Biochemist: The target is a putative restriction endonuclease domain-containing protein from Gemmataceae: MSTTATPKLMTAEEFLALPEDGVERWLIRGELREKRDTDMTRRNKPHSITEARLATRLGAWLATQPEPRGEVVCGEAGFILRRDPNTTAGVDVAVITAAQADQATDTTMIEGPPILIAEVLSPHDTQEEVADRVNEYLACGTPVVWVVSTYFRTVTVHRSGAAPVALDARDTLTGDPELPGFSCPVADLFR

Our starting antibody Fv, numbered sequentially along each chain, is: VH: EVQLVESGGGLVQPGGSLRLSCVASGLTGEPQAMSWVRQAPGKGLEWVSAIGRRGISTYYSDSVKGRFTISRDSSMNTLYLQMDSLRVEDTAVYFCARDSPLSQRRRRLRGLVFEYWGQGTLVTVSS VL: QSVVTQPPSVSAAPGQKVTISCSGGSFNIRVTDVSWYQQLPGTAPKLLIYDNSNRPSGIPDRFSGSKSGTSATLDITGLQTGDEADYYCGTWDYRLKAYVFGGGTKLTVL

Here is the predicted structure of the unmutated complex.
């Protein structure tokens, strides 16, 4: 007769109370994950350039939106995507609502799922890890996720309940309906 | 010098309404979150409501939800509290308080930090 | 009953030390920084301590704060008659989505 050990689930509050000791940590459905210094993601030049270009395009688009408008966040921006069970994430680029940007309590983490998460792939990302992250982001309530490949120069658009849409250098990335009027030629992200 | 000045208090009957204002002056830098905090005669401090620096996110104590509305002027440093369906237990001095960006900790949840306070305005709810 | 509790009063002679406790729970003090406020009779509150242990400019170092687990503490040393006041701890509660003050502690200096 076998018994399966039940993982101890961690609340977001317990997670935020952990000591600052240089170990990168996050929660997936209440389970603590850790990454050591030697395992930390390193940014390379294509990743950094593409991330900056995307954030700039989203920022320019936001400046055209009526008030109240949201914000673009980047640089491993921290989120508490969902509570009970708790999922936290650091993301490359996201678009958050004006209400999320206006949270009265300043924290190291933004509460709730963003409108958009864009993940720029790095050499250390496996296909399985990326698929798991995308599925979790959608399950937590982010309506659209962009996966940006600097190697293939593509953007794949993921939405819950829909087949992913792959875009290449001849295509235009659009934000409708979630980001009304956002438009960016895919080639512009990689030039 | 930062100064917060409340106004709009007075005597009102149960079920009535009042609108409080708090005018901030001497401010530098970016807008900050603001709160209303009240103190009934002879009692302790009770946080009532808060609003984010942009005037979008609002928070209310359970004792006032559905009756009070916090707002702020988008172009001025003026905070408002619309108080409807007033009850005798709402009788208190109402203070305006302003959050401060003093905290710099990265991984801790920073609560509100009320660095600046007004002198308060008295609201009396009595028949 | 306050979500966060303080003793209703403390007293000591001039020059002595007092300790004021602030007890909360997992959704407030354990995970959120604590501030302390002094309210002299007839006046508005004044910030004494933020981020558990930091003093804003102008607050003398005989006021100190600390936090452990679900409890926070304000220590006042070298008591002066001018320290006679009500003292409140305050923190954010993430379950309630509300700021909570303790019930207050009246300090009497002999």

How does it sit?

Structural biologist: It has no reliably predicted position on the target. All the structures and binding effects here come from computation, not measurement.

Biochemist: What happens with heavy-chain Ile56→Tyr and Arg106→Leu, plus light-chain Trp92→Gln and Tyr94→Arg?

Structural biologist: Computed binding goes down. Neither version docks convincingly, so contacts cannot explain it. The start remains our working design.

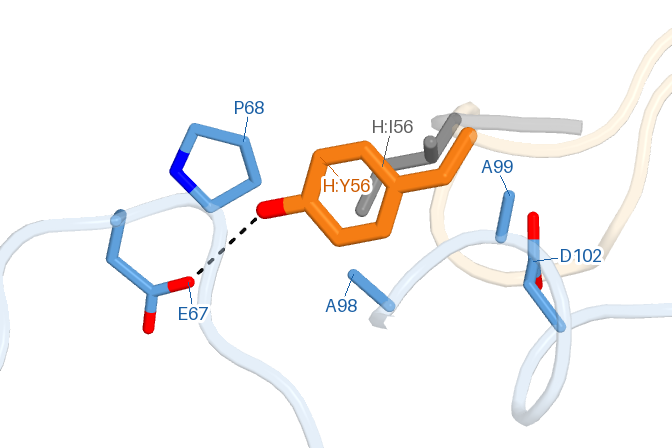
Heavy-chain Ile56→Tyr near target Pro68 and Asp102, with the old side chain gray, the new orange and target residues blue. Throughout, dashed lines are the polar contacts of just the one model drawn; only those that persist from model to model count as bonds in the text.

Biochemist: And light-chain Val31→Ala?

Structural biologist: Computed binding goes up sharply, and this becomes the working design. A definite pose appears, with Ala31 just grazing target Glu13 and Arg83. Perhaps the smaller side chain lets CDR-L1 settle against them.

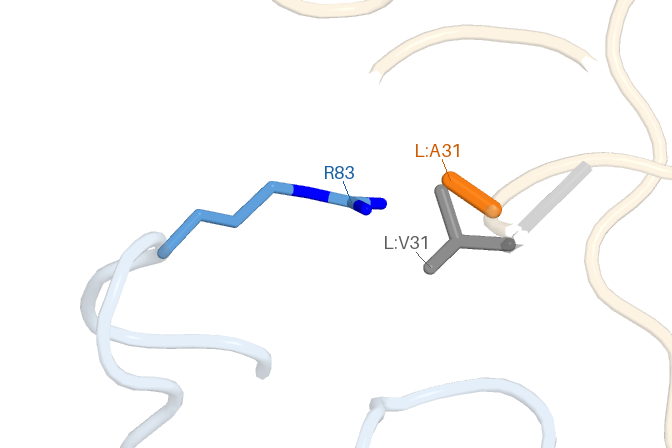
Light-chain Val31→Ala by target Arg83, with the old binder overlaid on the new pose.

Biochemist: What about light-chain Tyr94→Asp?

Structural biologist: That is predicted to weaken binding greatly. Tyr94, in CDR-L3, rests against target Arg83 and hydrogen-bonds to Asp84; with aspartate, the pose becomes uncertain. Losing the ring and placing negative charge near Asp84 may both hurt.

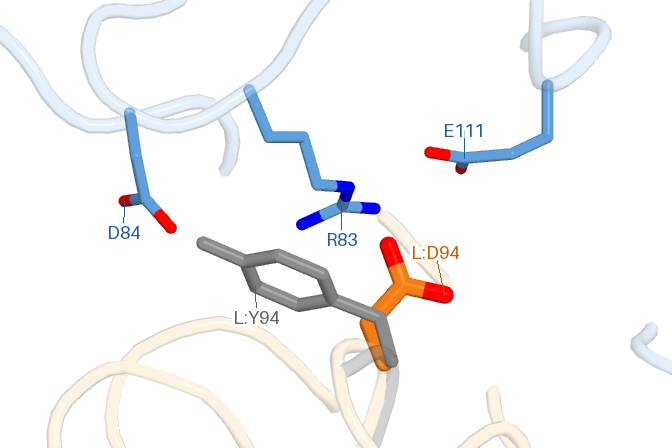
Light-chain Tyr94→Asp overlaid on the earlier pose, near target Arg83 and Asp84.

Biochemist: Suppose we combine heavy-chain Gln32→Arg, Ala33→Pro and Leu102→Tyr with light-chain Arg30→Gly?

Structural biologist: Computed binding goes up, and all four carry forward. Tyr102 gains packing on target Asp106, Pro33 keeps alanine's contact with target Ala104, and position 32 stays uninvolved. Gly30 only brushes target Glu13, giving up arginine's packing on Thr11 and salt bridge to Glu14. No single replacement can take the credit.

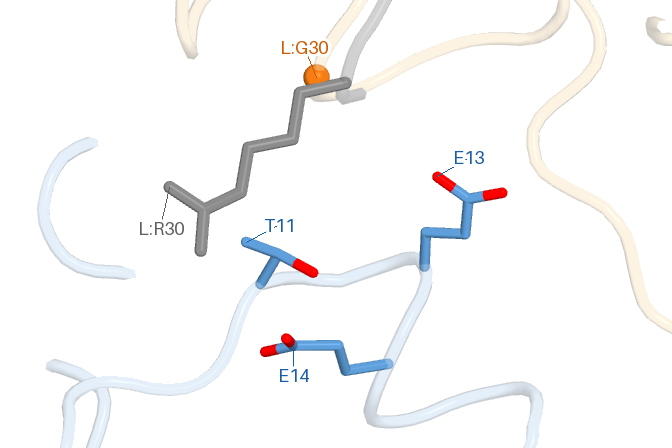
Light-chain Arg30→Gly near target Thr11, Glu13 and Glu14.

Biochemist: Heavy-chain Gly55→Tyr with light-chain Trp92→Phe?

Structural biologist: Computed binding goes down steeply, leaving no dependable pose. Gly55 lies beside target Asp102, where a ring may not fit, and Trp92 leans on target Thr105, which a smaller ring may cover less well.

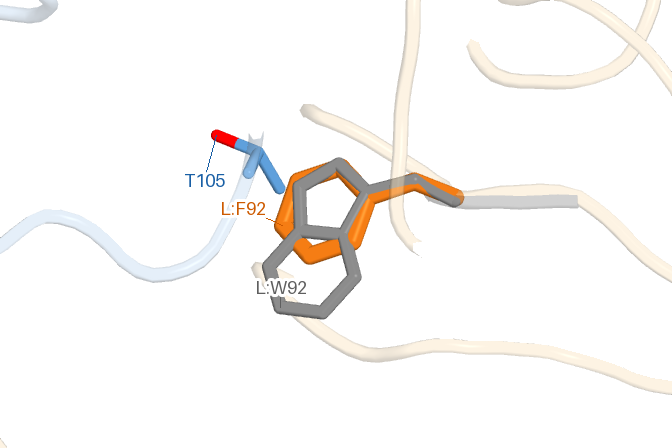
Light-chain Trp92→Phe overlaid on the earlier pose, beside target Thr105.

Biochemist: How does heavy-chain Gly52→Tyr fare alone?

Structural biologist: It is predicted to weaken binding greatly. Glycine skims target Asp102 and Ala104, whereas tyrosine packs on Gln103. Despite new contacts elsewhere, heavy-chain Pro33 and Tyr59 lose their hold on target Ala104, and heavy-chain Arg54 loses its salt bridge to target Glu71. The bulk probably displaces CDR-H2.

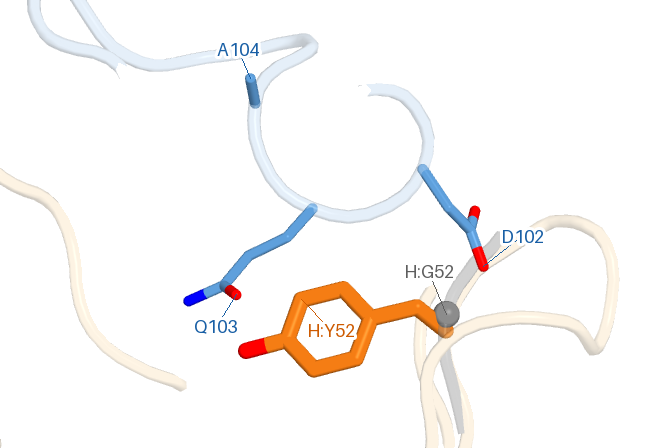
Heavy-chain Gly52→Tyr near target Asp102, Gln103 and Ala104.

Biochemist: Next, heavy-chain Ser57→Ala and light-chain Phe27→Ala?

Structural biologist: This step is predicted to strengthen binding and gives a new working design. Like serine, Ala57 packs on target Ala99 and Asp102, with a backbone hydrogen bond to the latter. Ala27 gives up phenylalanine's contact with target Asp84. Heavy-chain Tyr102 leaves target Asp106, but heavy-chain Leu109 reaches target Ile80 and Met109, and that nonpolar packing may explain the gain.

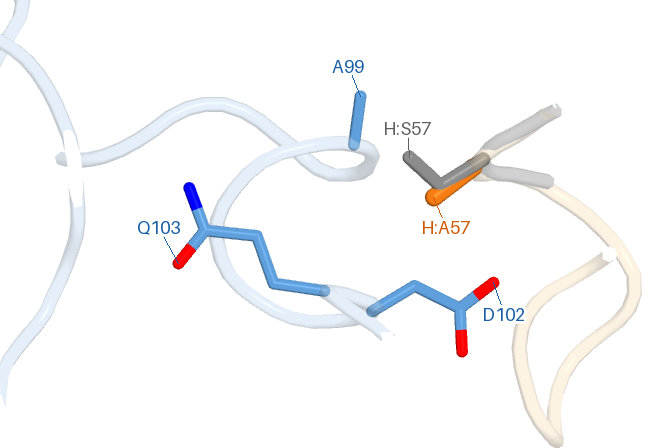
Heavy-chain Ser57→Ala beside target Ala99 and Asp102.

Biochemist: What of heavy-chain Arg53→Asn, Arg54→Tyr and Leu109→Phe, with light-chain Tyr94→Phe?

Structural biologist: Computed binding goes down a long way, and the pose moves. Positions 53 and 54 keep their backbone bonds to target Asp102, but Tyr54 lacks arginine's salt bridges to target Glu71 and Asp102. Phe94 loses the hydrogen bond to target Asp84 and takes over target Ala12 and Ile80 from position 109. The new packing apparently cannot repay the polar losses.

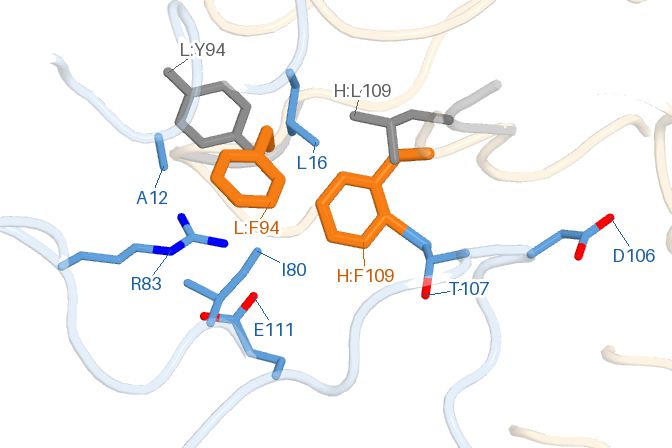
Heavy-chain Leu109→Phe and light-chain Tyr94→Phe near target Leu16, Ile80 and Arg83, with the old binder overlaid on the new pose.

Biochemist: And heavy-chain Arg54→Leu with Ala57→Asn?

Structural biologist: The pair is predicted to weaken binding greatly. Leu54 still touches target Asp102 but cannot offset the charge there or on Glu71, and arginine's hydrogen bond to the target Ala98 backbone disappears. Asn57 adds one to the target Ala99 backbone, seemingly too little compensation.

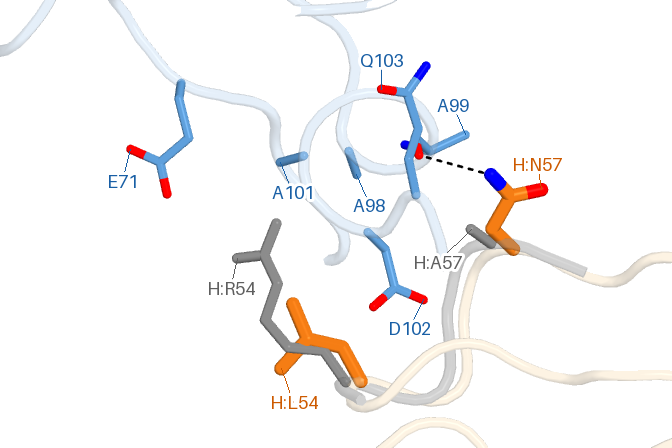
Heavy-chain Arg54→Leu and Ala57→Asn near target Glu71, Ala99 and Asp102.

Biochemist: Heavy-chain Tyr102→Leu together with light-chain Lys97→Ser?

Structural biologist: Computed binding goes down sharply, although neither position touches the target consistently, before or after. Heavy-chain Leu109 slips off target Ile80 and Met109, so the effect may be indirect, through loop shape.

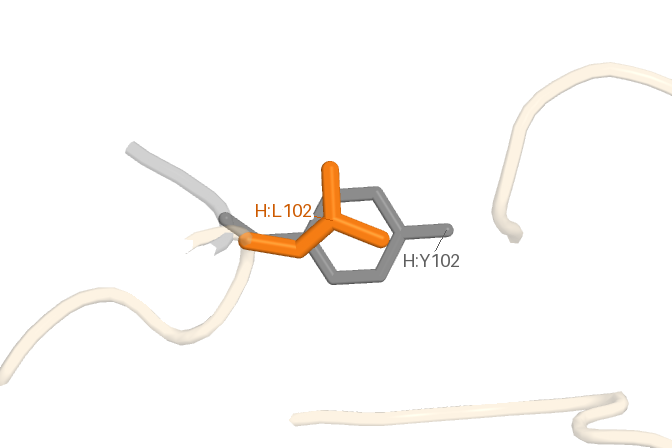
Heavy-chain Tyr102→Leu, with the old binder overlaid on the new pose and no target residue close enough to draw.

Biochemist: How about heavy-chain Arg54→Ala, Arg107→Tyr and Leu109→Phe, plus light-chain Arg95→Lys?

Structural biologist: Together they are predicted to weaken binding. Salt bridges vanish from position 54 to target Glu71 and Asp102, from 107 to target Glu20, and from 95 to target Asp84. Phe109 keeps much of leucine's packing, and heavy-chain Arg110 pairs with target Asp106, but the lost charge pairs probably matter more.

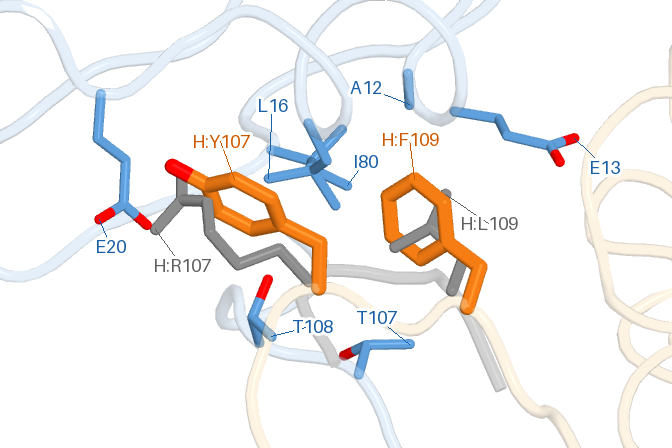
Heavy-chain Arg107→Tyr and Leu109→Phe near target Leu16, Glu20 and Ile80.

Biochemist: What do heavy-chain Ile56→Pro, Ala57→Pro, Tyr59→Val and Arg107→Lys do?

Structural biologist: Computed binding goes down heavily, and the model cannot place the antibody with confidence. Positions 56 and 57 normally hydrogen-bond through their backbones to target Asp102, and proline has no amide hydrogen to donate. Valine also lacks Tyr59's hydroxyl for the target Ala104 backbone. Lysine keeps the charge facing target Glu20, but its own effect is unresolved.

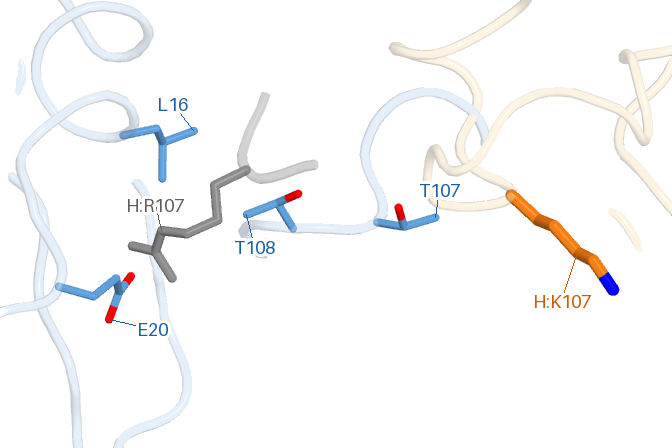
Heavy-chain Arg107→Lys overlaid on the earlier pose, near target Leu16 and Glu20.

Biochemist: And heavy-chain Ala57→Val with Arg110→Tyr?

Structural biologist: Computed binding goes down. Tyr110 packs on target Thr105 and Asp106, which arginine only skims. However, Val57 loses target Ala99, and heavy-chain Gly55 loses its backbone bond to target Asp102. Branched valine may distort the turn.

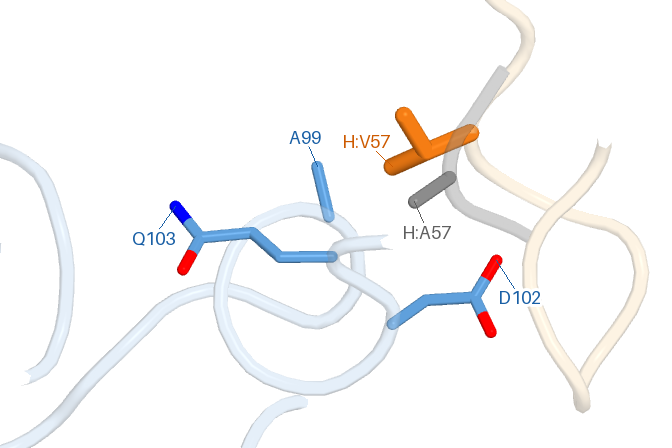
Heavy-chain Ala57→Val beside target Ala99 and Asp102.

Biochemist: Take heavy-chain Tyr59→Phe and Arg110→Phe, with light-chain Tyr94→Arg and Arg95→Tyr.

Structural biologist: These are predicted to weaken binding greatly, and the antibody shifts. Phe59 loses target Ala104, Tyr95 loses target Asp84, and Phe110 moves onto target Gln103. Arg94 pairs with target Glu111 but sits close to target Arg83, where like charges probably repel.

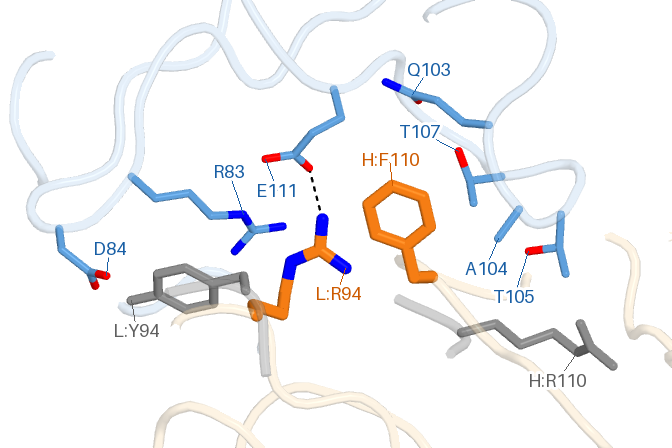
Light-chain Tyr94→Arg and heavy-chain Arg110→Phe near target Arg83, Gln103 and Glu111.

Biochemist: Heavy-chain Gly55→Leu and Ile56→Phe?

Structural biologist: Computed binding goes down steeply. Both keep their backbone bonds to target Asp102, but Phe56 misses isoleucine's contact with target Ala99. In CDR-H3, Arg108 loses target Thr108 and Leu109 loses target Met109, suggesting that the added bulk disturbs the wider fit.

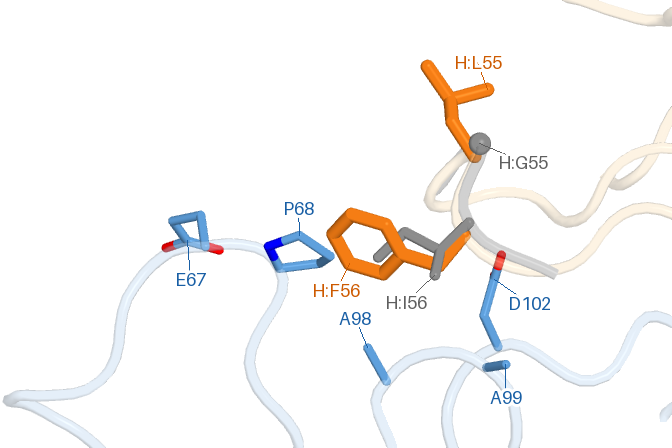
Heavy-chain Gly55→Leu and Ile56→Phe near target Pro68, Ala99 and Asp102.

Biochemist: What about heavy-chain Tyr59→Met, Arg108→Lys and Leu112→Ser, with light-chain Arg95→Lys?

Structural biologist: This step is predicted to weaken binding greatly. Lys95 keeps the salt bridge to target Asp84. Met59 touches target Ala104 without tyrosine's hydrogen bond, Ser112 gives up leucine's packing there, and position 108 loses its backbone bond to target Thr108. The grip on that target loop likely loosens.

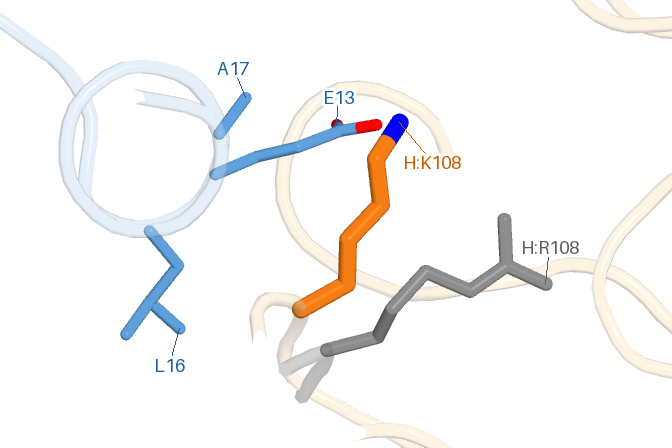
Heavy-chain Arg108→Lys near target Glu13, Leu16 and Ala17.

Biochemist: And heavy-chain Ala57→Asn by itself?

Structural biologist: Computed binding goes down. Asparagine adds a hydrogen bond to the target Ala99 backbone, but heavy-chain Ile56 loses Ala99 and heavy-chain Leu109 loses target Met109, perhaps through crowding. The drop is larger when Arg54→Leu accompanies it, which suggests that the arginine matters in its own right.

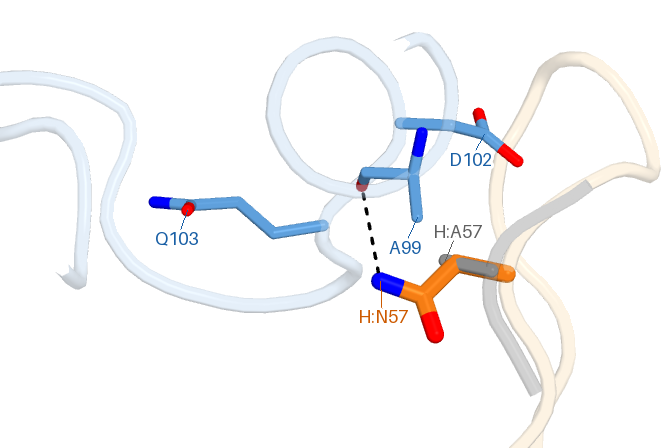
Heavy-chain Ala57→Asn beside target Ala99 and Asp102.

Biochemist: Which design comes out best?

Structural biologist: The one with heavy-chain Gln32→Arg, Ala33→Pro, Ser57→Ala and Leu102→Tyr, and light-chain Phe27→Ala, Arg30→Gly and Val31→Ala. Its interface is confidently modelled, and its computed binding is far above the start's: VH: EVQLVESGGGLVQPGGSLRLSCVASGLTGEPRPMSWVRQAPGKGLEWVSAIGRRGIATYYSDSVKGRFTISRDSSMNTLYLQMDSLRVEDTAVYFCARDSPYSQRRRRLRGLVFEYWGQGTLVTVSS VL: QSVVTQPPSVSAAPGQKVTISCSGGSANIGATDVSWYQQLPGTAPKLLIYDNSNRPSGIPDRFSGSKSGTSATLDITGLQTGDEADYYCGTWDYRLKAYVFGGGTKLTVL

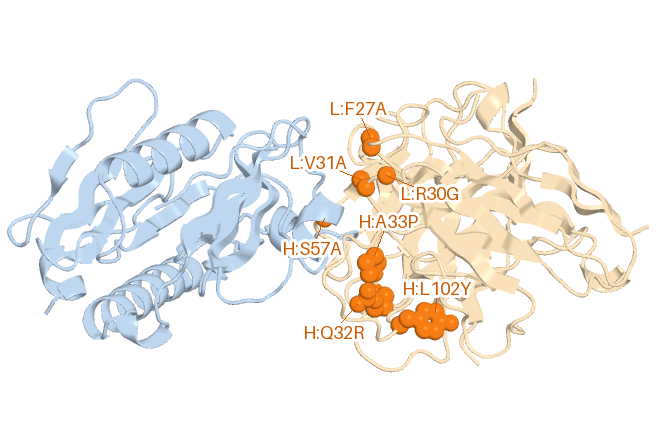
The final complex, with the target pale blue, the binder pale orange and side chains that differ from the start as orange spheres.

Biochemist: So what does this target want?

Structural biologist: The predictions favor a compact CDR-H2 whose backbone, from heavy-chain 53 to 57, wraps target Asp102, with glycine at 52 and 55, isoleucine at 56 and alanine at 57. They favor positive charges facing the target's acids: heavy-chain Arg54 at Glu71 and Asp102, heavy-chain Arg107 at Glu20, light-chain Arg95 at Asp84 and light-chain Lys67 at Glu13.

Heavy-chain Leu109 supplies nonpolar packing on target Ala12, Leu16, Ile80 and Met109, while heavy-chain Pro33, Tyr59 and Leu112 surround target Ala104. Light-chain Trp92 covers target Thr105, light-chain Tyr94 offers target Arg83 and Asp84 a ring and a hydroxyl, and light-chain 31 does better small.

The predictions argue against bulk or proline in the CDR-H2 turn, charge at light-chain 94, and trading salt bridges for packing, though many of those replacements appear only in combination.